The target was a ribbon-helix-helix domain-containing protein from Azospirillum, or possibly one domain of it. The site was a mostly helical surface with a short connecting loop and part of a nearby strand. The binder was an antibody Fv.

Target sequence: MICRNIRVNGRRTSLRMEQDIWDAVDDVARRRCLSVTELVSEIDNQRGNAGLTAELRVYVLGYYRKVIDRLDSYGMTRAAMIRSSEHAAEHTTLQ

Starting Fv: VH: EVQLVESGGGLVQPGGSLRLSCAASGFDISFFSIHWVRQAPGKGLEWVAAIYLISGVTYYADSVKGRFTISADTSKNTAYLQMNSLRAEDTAVYYCSRPSSTRAFDVWGQGTLVTVSS VL: DIQMTQSPSSLSASVGDRVTITCRASQDVSDYLAWYQQKPGKAPKLLIYSADKLQSGVPSRFSGSRSGTDFTLTISSLQPEDFATYYCQQYDDPHKTFGQGTKVEIK

Here is the predicted structure of the unmutated complex.
Amino acid sequence: MICRNIRVNGRRTSLRMEQDIWDAVDDVARRRCLSVTELVSEIDNQRGNAGLTAELRVYVLGYYRKVIDRLDSYGMTRAAMIRSSEHAAEHTTLQ
Amino acid sequence: EVQLVESGGGLVQPGGSLRLSCAASGFDISFFSIHWVRQAPGKGLEWVAAIYLISGVTYYADSVKGRFTISADTSKNTAYLQMNSLRAEDTAVYYCSRPSSTRAFDVWGQGTLVTVSS
Amino acid sequence: DIQMTQSPSSLSASVGDRVTITCRASQDVSDYLAWYQQKPGKAPKLLIYSADKLQSGVPSRFSGSRSGTDFTLTISSLQPEDFATYYCQQYDDPHKTFGQGTKVEIK
Repeated sequence: MICRNIRVNGRRTSLRMEQDIWDAVDDVARRRCLSVTELVSEIDNQRGNAGLTAELRVYVLGYYRKVIDRLDSYGMTRAAMIRSSEHAAEHTTLQ
Repeated sequence: EVQLVESGGGLVQPGGSLRLSCAASGFDISFFSIHWVRQAPGKGLEWVAAIYLISGVTYYADSVKGRFTISADTSKNTAYLQMNSLRAEDTAVYYCSRPSSTRAFDVWGQGTLVTVSS
Repeated sequence: DIQMTQSPSSLSASVGDRVTITCRASQDVSDYLAWYQQKPGKAPKLLIYSADKLQSGVPSRFSGSRSGTDFTLTISSLQPEDFATYYCQQYDDPHKTFGQGTKVEIK
């Protein structure tokens, strides 16, 4: 468990999470072109009464799942394009 | 290339309303934040509002809170600033900007002028 | 909000001069401090990000430094195209506050 002191919506807050979770928070912030302060503050505004570290864990997981869904969609589109090219080639050959 | 283009500026009377648009191209706004920054004639830069698109979280400067609403339509890749109850001190060039990998504002639109005058 | 106190508000200088502009944050903003240049009728242009990193395409005569909450923009040898207004900005917090600007004028 790693403790980091972060300004969250104007308040300095001490957060304790696993190294792998902090690595994910840092990575997601970088990918979204945000400071860690911005990302954590954004989640704090959404969470209501839920624990901030619990919401951060859920958030980073959800972020990566959306990225995976987008990659799967591109993969399906690319595969469809490859099958279409193979179908067109087969039609040309049969003629 | 990444571009932002503001539109919707014009002349409006005090107490009136105006909606500005920030059309994005070359990137998907749904993964970023979009910011509005204004500059009154002969004055400095003032940050106005932000929307963080993944979450829908919004932030406003105190000078505009309750009067301005930032929103977005991701299907049109466009952010909006709805300005209500306009005052003479809202007269400014309004820019939109997106932070990039630097996290600073390195992508700016050309600006759109809003004049609030009788 | 984090206040950015920029100094001086204006200065006069000659081509070839070394120019220094300072900016103080009211709270720690880490290295999330940017410097912008703005010429009349144009959008601001990013010069320095992360307190001391030069944006691509910006001349090496521009540099930035940090000491705690005190930040400095330096132009080592002022050129005719450098007469402009300069702004600092913190971008650590969601409320992205700017300094009030420094107008650099020809002497």

All structures and outcomes here were model predictions, and none was tested experimentally. Binder residues carry H: or L: for the heavy or light chain, numbered sequentially along each, and unprefixed residues belong to the target.

The site ran from basic R30, R31 and R32, through the C33, L34 and S35 loop, into a helix bearing V36, T37, E38 and E42, with R7 on the strand. Each trial was compared with the parent, the best design so far.

## Trial 1

The mutations were H:Y52->R + H:S55->T, both in CDR-H2. H:Y52 had packed against L34, E38 and E42 and hydrogen-bonded to E38. H:S55 had hydrogen-bonded to E42 and touched Q46.

Set against the parent, the variant was predicted to bind less well. It had no reliable pose. Arginine might have complemented the glutamates, but probably replaced the ring against L34 poorly, and the threonine could also have contributed.

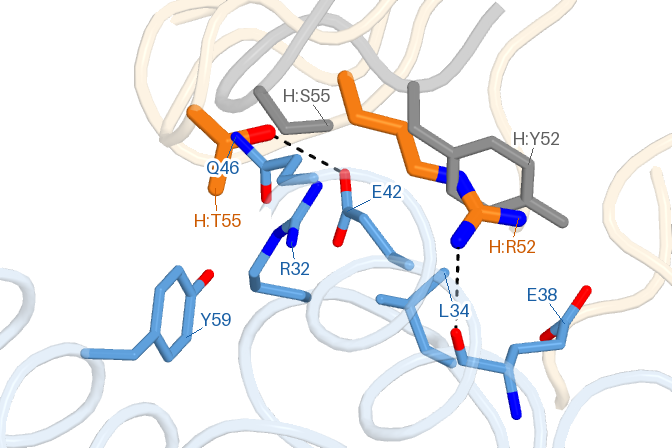
H:Y52->R + H:S55->T near L34, E38 and E42, with old side chains gray, new ones orange and target residues blue. Each close-up shows one of several predicted models, with close polar atoms joined by dashes; only those that persist from model to model count as bonds in the text.

## Trial 2

H:Y52->R + L:D28->T paired the same arginine with a CDR-L1 mutation. H:Y52 had lain against L34 and E38, and L:D28 had made a backbone hydrogen bond to R7.

Following these mutations, modelled binding was weaker, again without a dependable pose. The shared arginine was the natural suspect, though it was never tried alone.

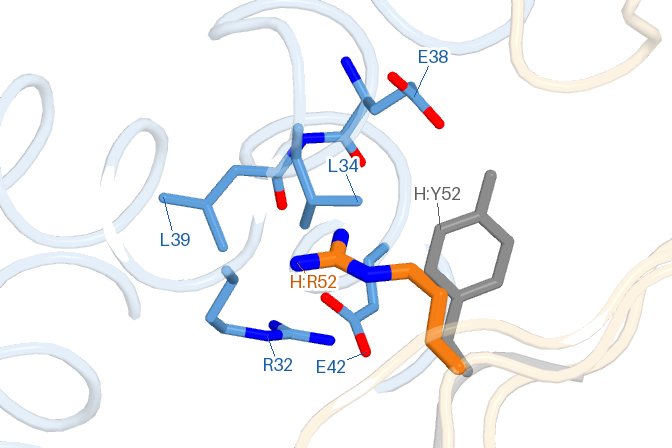
H:Y52->R near L34, E38 and E42, with the variant laid onto the parent's pose.

## Trial 3

H:F31->W + H:I54->D altered CDR-H1 and CDR-H2. H:F31 had rested against R70, and H:I54 against R32.

The variant's predicted binding was impaired, and its placement was uncertain. Aspartate may have lost nonpolar packing along R32, or tryptophan may have fitted badly.

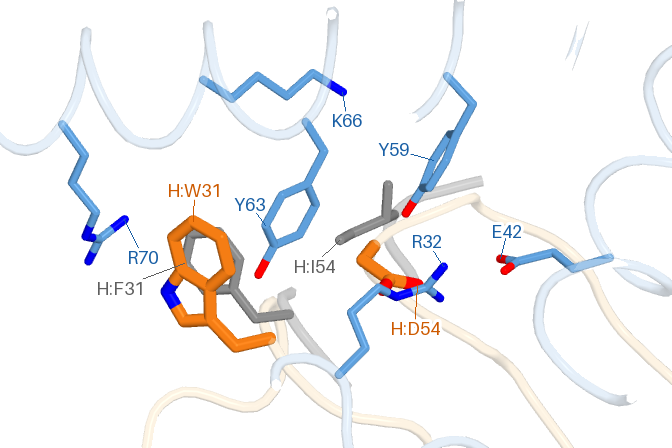
H:I54->D + H:F31->W near R32 and R70, with the variant laid onto the parent's pose.

## Trial 4

H:S101->R + L:Y91->K changed both third CDRs. H:S101 had only grazed C33, and L:Y91 had grazed S35 and E38.

Computed binding was superior to the parent's, and both mutations were kept. H:R101 packed against C33, while L:K91 merely brushed E38. L:D92 gained a hydrogen bond to S35, although H:R103 lost its bond to the L34 backbone and H:S55 its packing on Q46. The longer reach to C33 plausibly helped, but neither mutation was isolated.

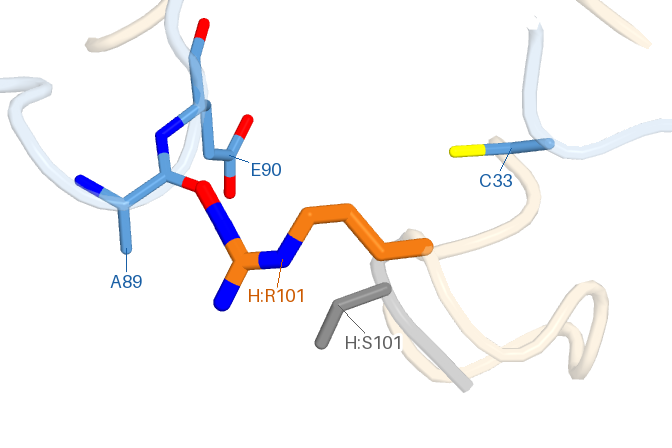
H:S101->R beside C33, with the old binder laid onto the new pose.

## Trial 5

H:F105->M changed a CDR-H3 residue that had no consistent contact with the target.

With this mutation, the Fv was predicted to bind more strongly, and it became the parent. Methionine made no steady contact either, while H:R103 withdrew from C33 and L34, and H:V57 from E42. The contacts did not explain the gain.

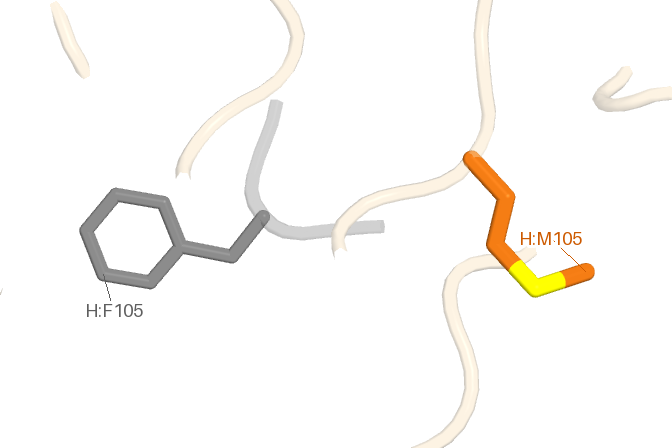
H:F105->M, with the old binder laid onto the new pose and no target residue close enough to draw.

## Trial 6

L:K91->S shortened a CDR-L3 side chain that had only brushed E38.

Modelled binding was essentially unchanged, so the parent stayed. Serine brushed E38 too, and H:R103 returned to L34. The lysine's charge apparently contributed little.

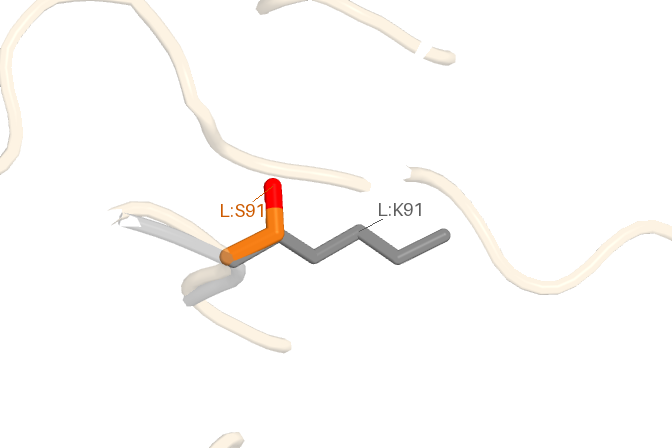
L:K91->S, with no target residue close enough to draw.

## Trial 7

The mutations were H:D28->T + H:R103->L + L:K91->S. Neither heavy-chain residue had held a steady target contact in the parent, and L:K91 had skimmed E38.

Against the parent, predicted binding was superior, and all three were carried forward. H:L103 packed against C33, L34 and S35, and H:I54 regained R32. H:T28 stayed clear of the target, and L:S91 barely reached it. A nonpolar side chain settling on the uncharged loop was the likeliest explanation, though leucine was not tested separately.

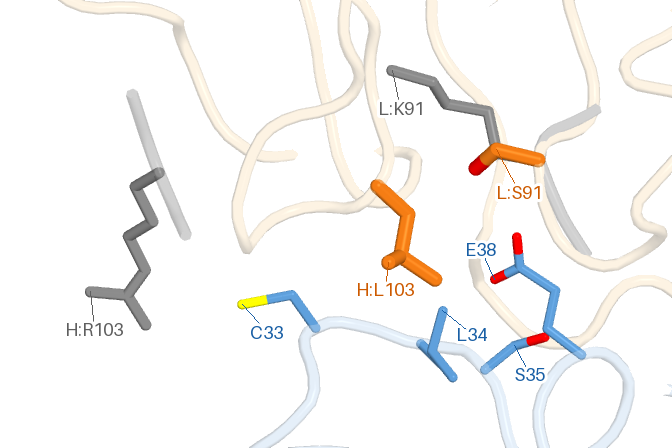
H:R103->L + L:K91->S near C33, L34, S35 and E38, with the old binder laid onto the new pose.

## Trial 8

H:L103->V trimmed the CDR-H3 side chain that had covered C33, L34 and S35.

After this mutation, computed binding was stronger, and the variant became the parent. Valine kept L34 and S35, while H:F32 took up C33. H:R101 now packed against R30, despite nearby positive charge that included R31. H:S55 lost its hydrogen bonds to E42 and Q46, and H:V57 left N45. The smaller side chain may have let its neighbours settle closer around C33.

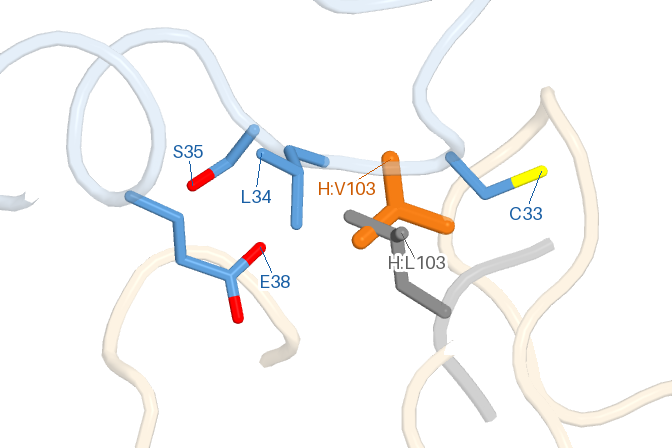
H:L103->V beside C33, L34, S35 and E38.

## Trial 9

L:Y32->S + L:P94->N changed CDR-L1 and CDR-L3. L:Y32 had packed on S35 and hydrogen-bonded to the V36 backbone, and L:P94 had lain against E38.

Predicted binding was severely impaired, with no trustworthy pose. Serine was probably too short to replace the tyrosine, and losing proline may have loosened CDR-L3.

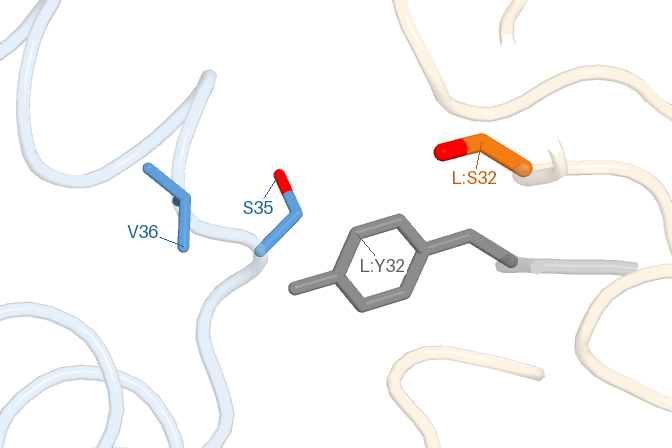
L:Y32->S beside S35 and V36.

## Trial 10

H:I54->F put an aromatic ring where isoleucine had packed against R32.

Compared with the parent, the variant was inferior in modelled binding. Phenylalanine still met R32, but H:V103 lost S35. The bulkier ring may have nudged the heavy chain out of position.

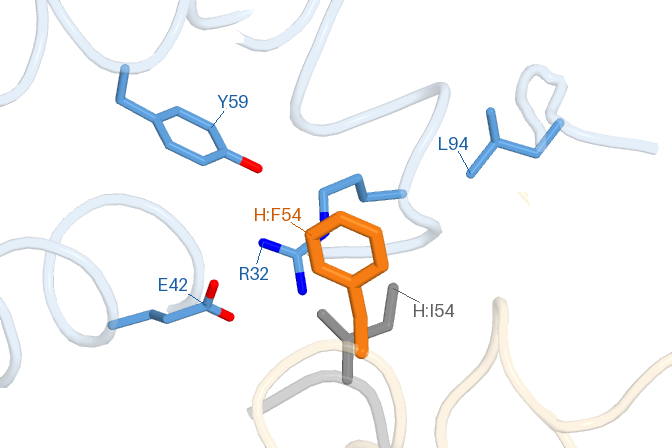
H:I54->F near R32, E42 and the target's Y59.

## Trial 11

H:Y52->F removed the hydroxyl from a tyrosine that had packed on L34 and E38 and hydrogen-bonded to E38.

The mutated Fv was predicted to bind about as strongly as before, and the parent was retained. Phenylalanine kept the packing without the hydrogen bond, suggesting that the ring mattered more than the hydroxyl.

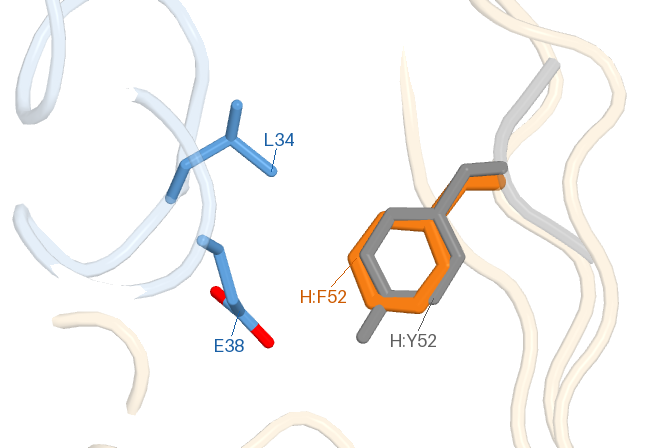
H:Y52->F beside L34 and E38.

## Trial 12

The mutations were H:F32->L + H:S100->I + H:R101->V. H:F32 had packed on C33, H:S100 had grazed it, and H:R101 had lain against R30 and C33, close to R31.

Computed binding was greatly impaired. H:L32 and H:V101 made no steady contact, and H:I100 still only grazed C33. Lost packing around C33 probably outweighed any relief of charge repulsion.

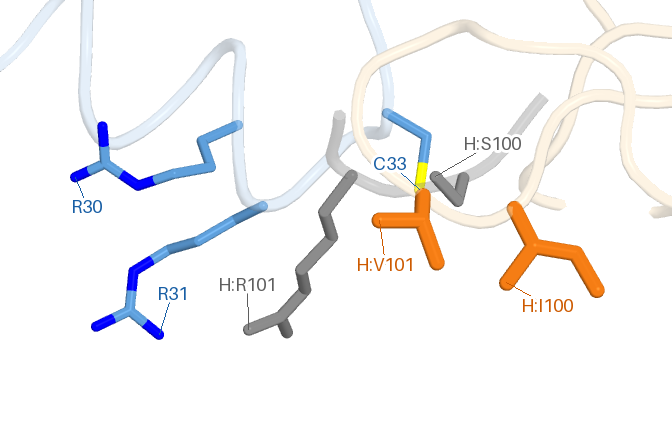
H:R101->V + H:S100->I near R30, R31 and C33.

## Trial 13

H:F31->W + H:S55->Q + H:S100->T enlarged a residue in each heavy-chain CDR. H:F31 had skimmed R32, H:S55 had packed on E42, and H:S100 had skimmed C33.

Set beside the parent, the variant was predicted to be the inferior binder. H:Q55 added a hydrogen bond to E42, while H:W31 only brushed R32 and R70, and H:T100 brushed C33. These contacts did not account for the decline.

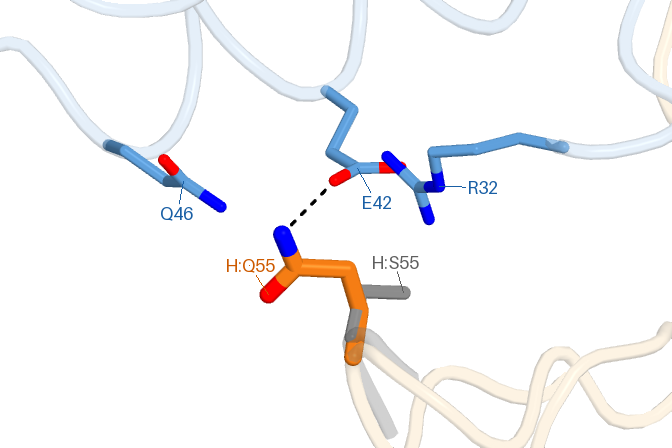
H:S55->Q near R32, E42 and Q46.

## Trial 14

H:I54->L exchanged the isoleucine against R32 for its isomer.

Following this mutation, modelled binding was about as strong as before, and the parent stayed. Leucine also packed on R32, so aliphatic character and size seemed to matter more than branching.

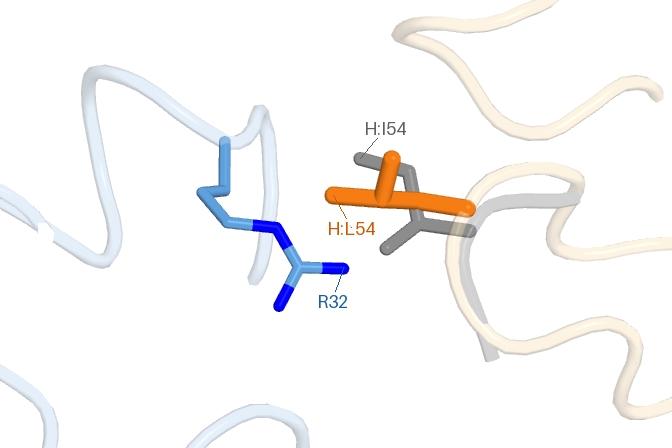
H:I54->L beside R32.

## Trial 15

The mutations were H:I54->K + H:V103->G + L:D92->E. H:I54 had packed on R32, and H:V103 on L34 and S35. L:D92 had formed a salt bridge with R7, a backbone hydrogen bond to S35 and a hydrogen bond to T37.

Predicted binding was badly impaired, and no convincing pose emerged. Lysine could have repelled R32, glycine offered no side chain for packing, and glutamate may have been too long for the aspartate's bonds. Their effects could not be separated.

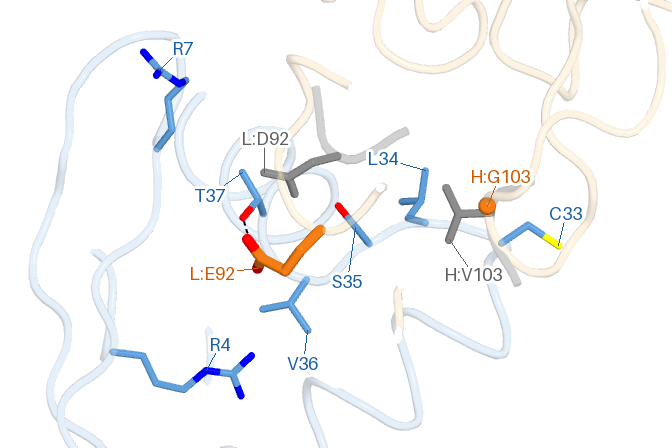
L:D92->E + H:V103->G near R7, L34, S35 and T37.

## Trial 16

The mutations were H:I54->E + H:R101->L + H:V103->R. H:I54 had rested on R32, H:R101 on R30 and C33, and H:V103 on L34 and S35.

Against the parent, computed binding was far inferior. H:E54 formed a salt bridge with R32, H:R103 covered C33 through S35, and H:S55 regained its hydrogen bonds. However, H:L101 kept only C33, H:F32 left C33, and L:Y32 lost its bond to V36. The bulky H:R103 may have displaced these neighbours, and the new polar contacts apparently did not compensate.

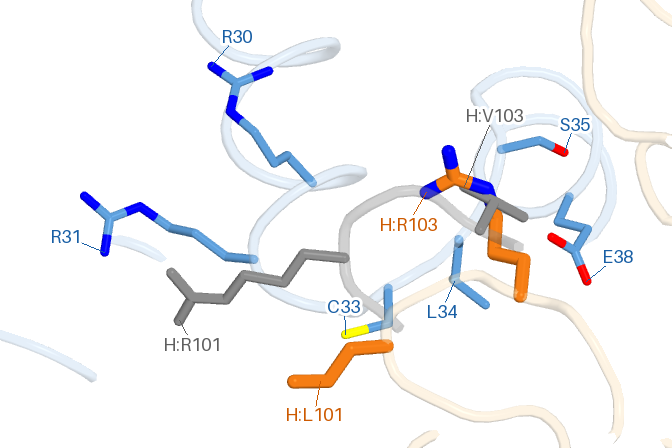
H:V103->R + H:R101->L near R30, R31, C33, L34 and S35.

## The resulting design

The best design came from trial 8 and carried H:D28->T + H:S101->R + H:R103->V + H:F105->M + L:Y91->S. It was predicted to bind far better than the starting Fv, with a confidently modelled interface.

Final Fv: VH: EVQLVESGGGLVQPGGSLRLSCAASGFTISFFSIHWVRQAPGKGLEWVAAIYLISGVTYYADSVKGRFTISADTSKNTAYLQMNSLRAEDTAVYYCSRPSRTVAMDVWGQGTLVTVSS VL: DIQMTQSPSSLSASVGDRVTITCRASQDVSDYLAWYQQKPGKAPKLLIYSADKLQSGVPSRFSGSRSGTDFTLTISSLQPEDFATYYCQQSDDPHKTFGQGTKVEIK

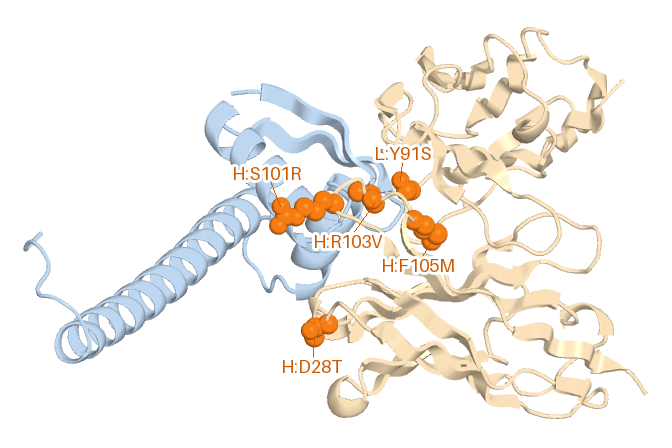
The final complex, with the target pale blue, the binder pale orange and side chains that differ from the start as orange spheres.

The predictions favored close packing around C33, L34 and S35, with a small branched nonpolar residue at H:103, an aromatic at H:32 and the long H:R101 reaching R30, though the last two were supported only by combined mutations. They favored a ring at H:52 against L34 and E38, with its hydroxyl optional, and isoleucine or leucine at H:54 against R32. Methionine was preferred to phenylalanine at H:105, for no visible reason.

The favored light chain supplied most of the polar contacts. Acidic L:D92 and L:D93 paired with R7, L:D92 also bonded to S35 and T37, L:Y32 bonded to the V36 backbone, and L:P94 and basic L:K96 met E38. None of these was varied alone.

The predictions disfavored phenylalanine at H:54, and every combination that put a charge at H:52 or H:54, shortened H:R101, or replaced L:Y32 and L:P94. On this charged surface, they tended to favor well-fitted packing over an extra salt bridge or hydrogen bond.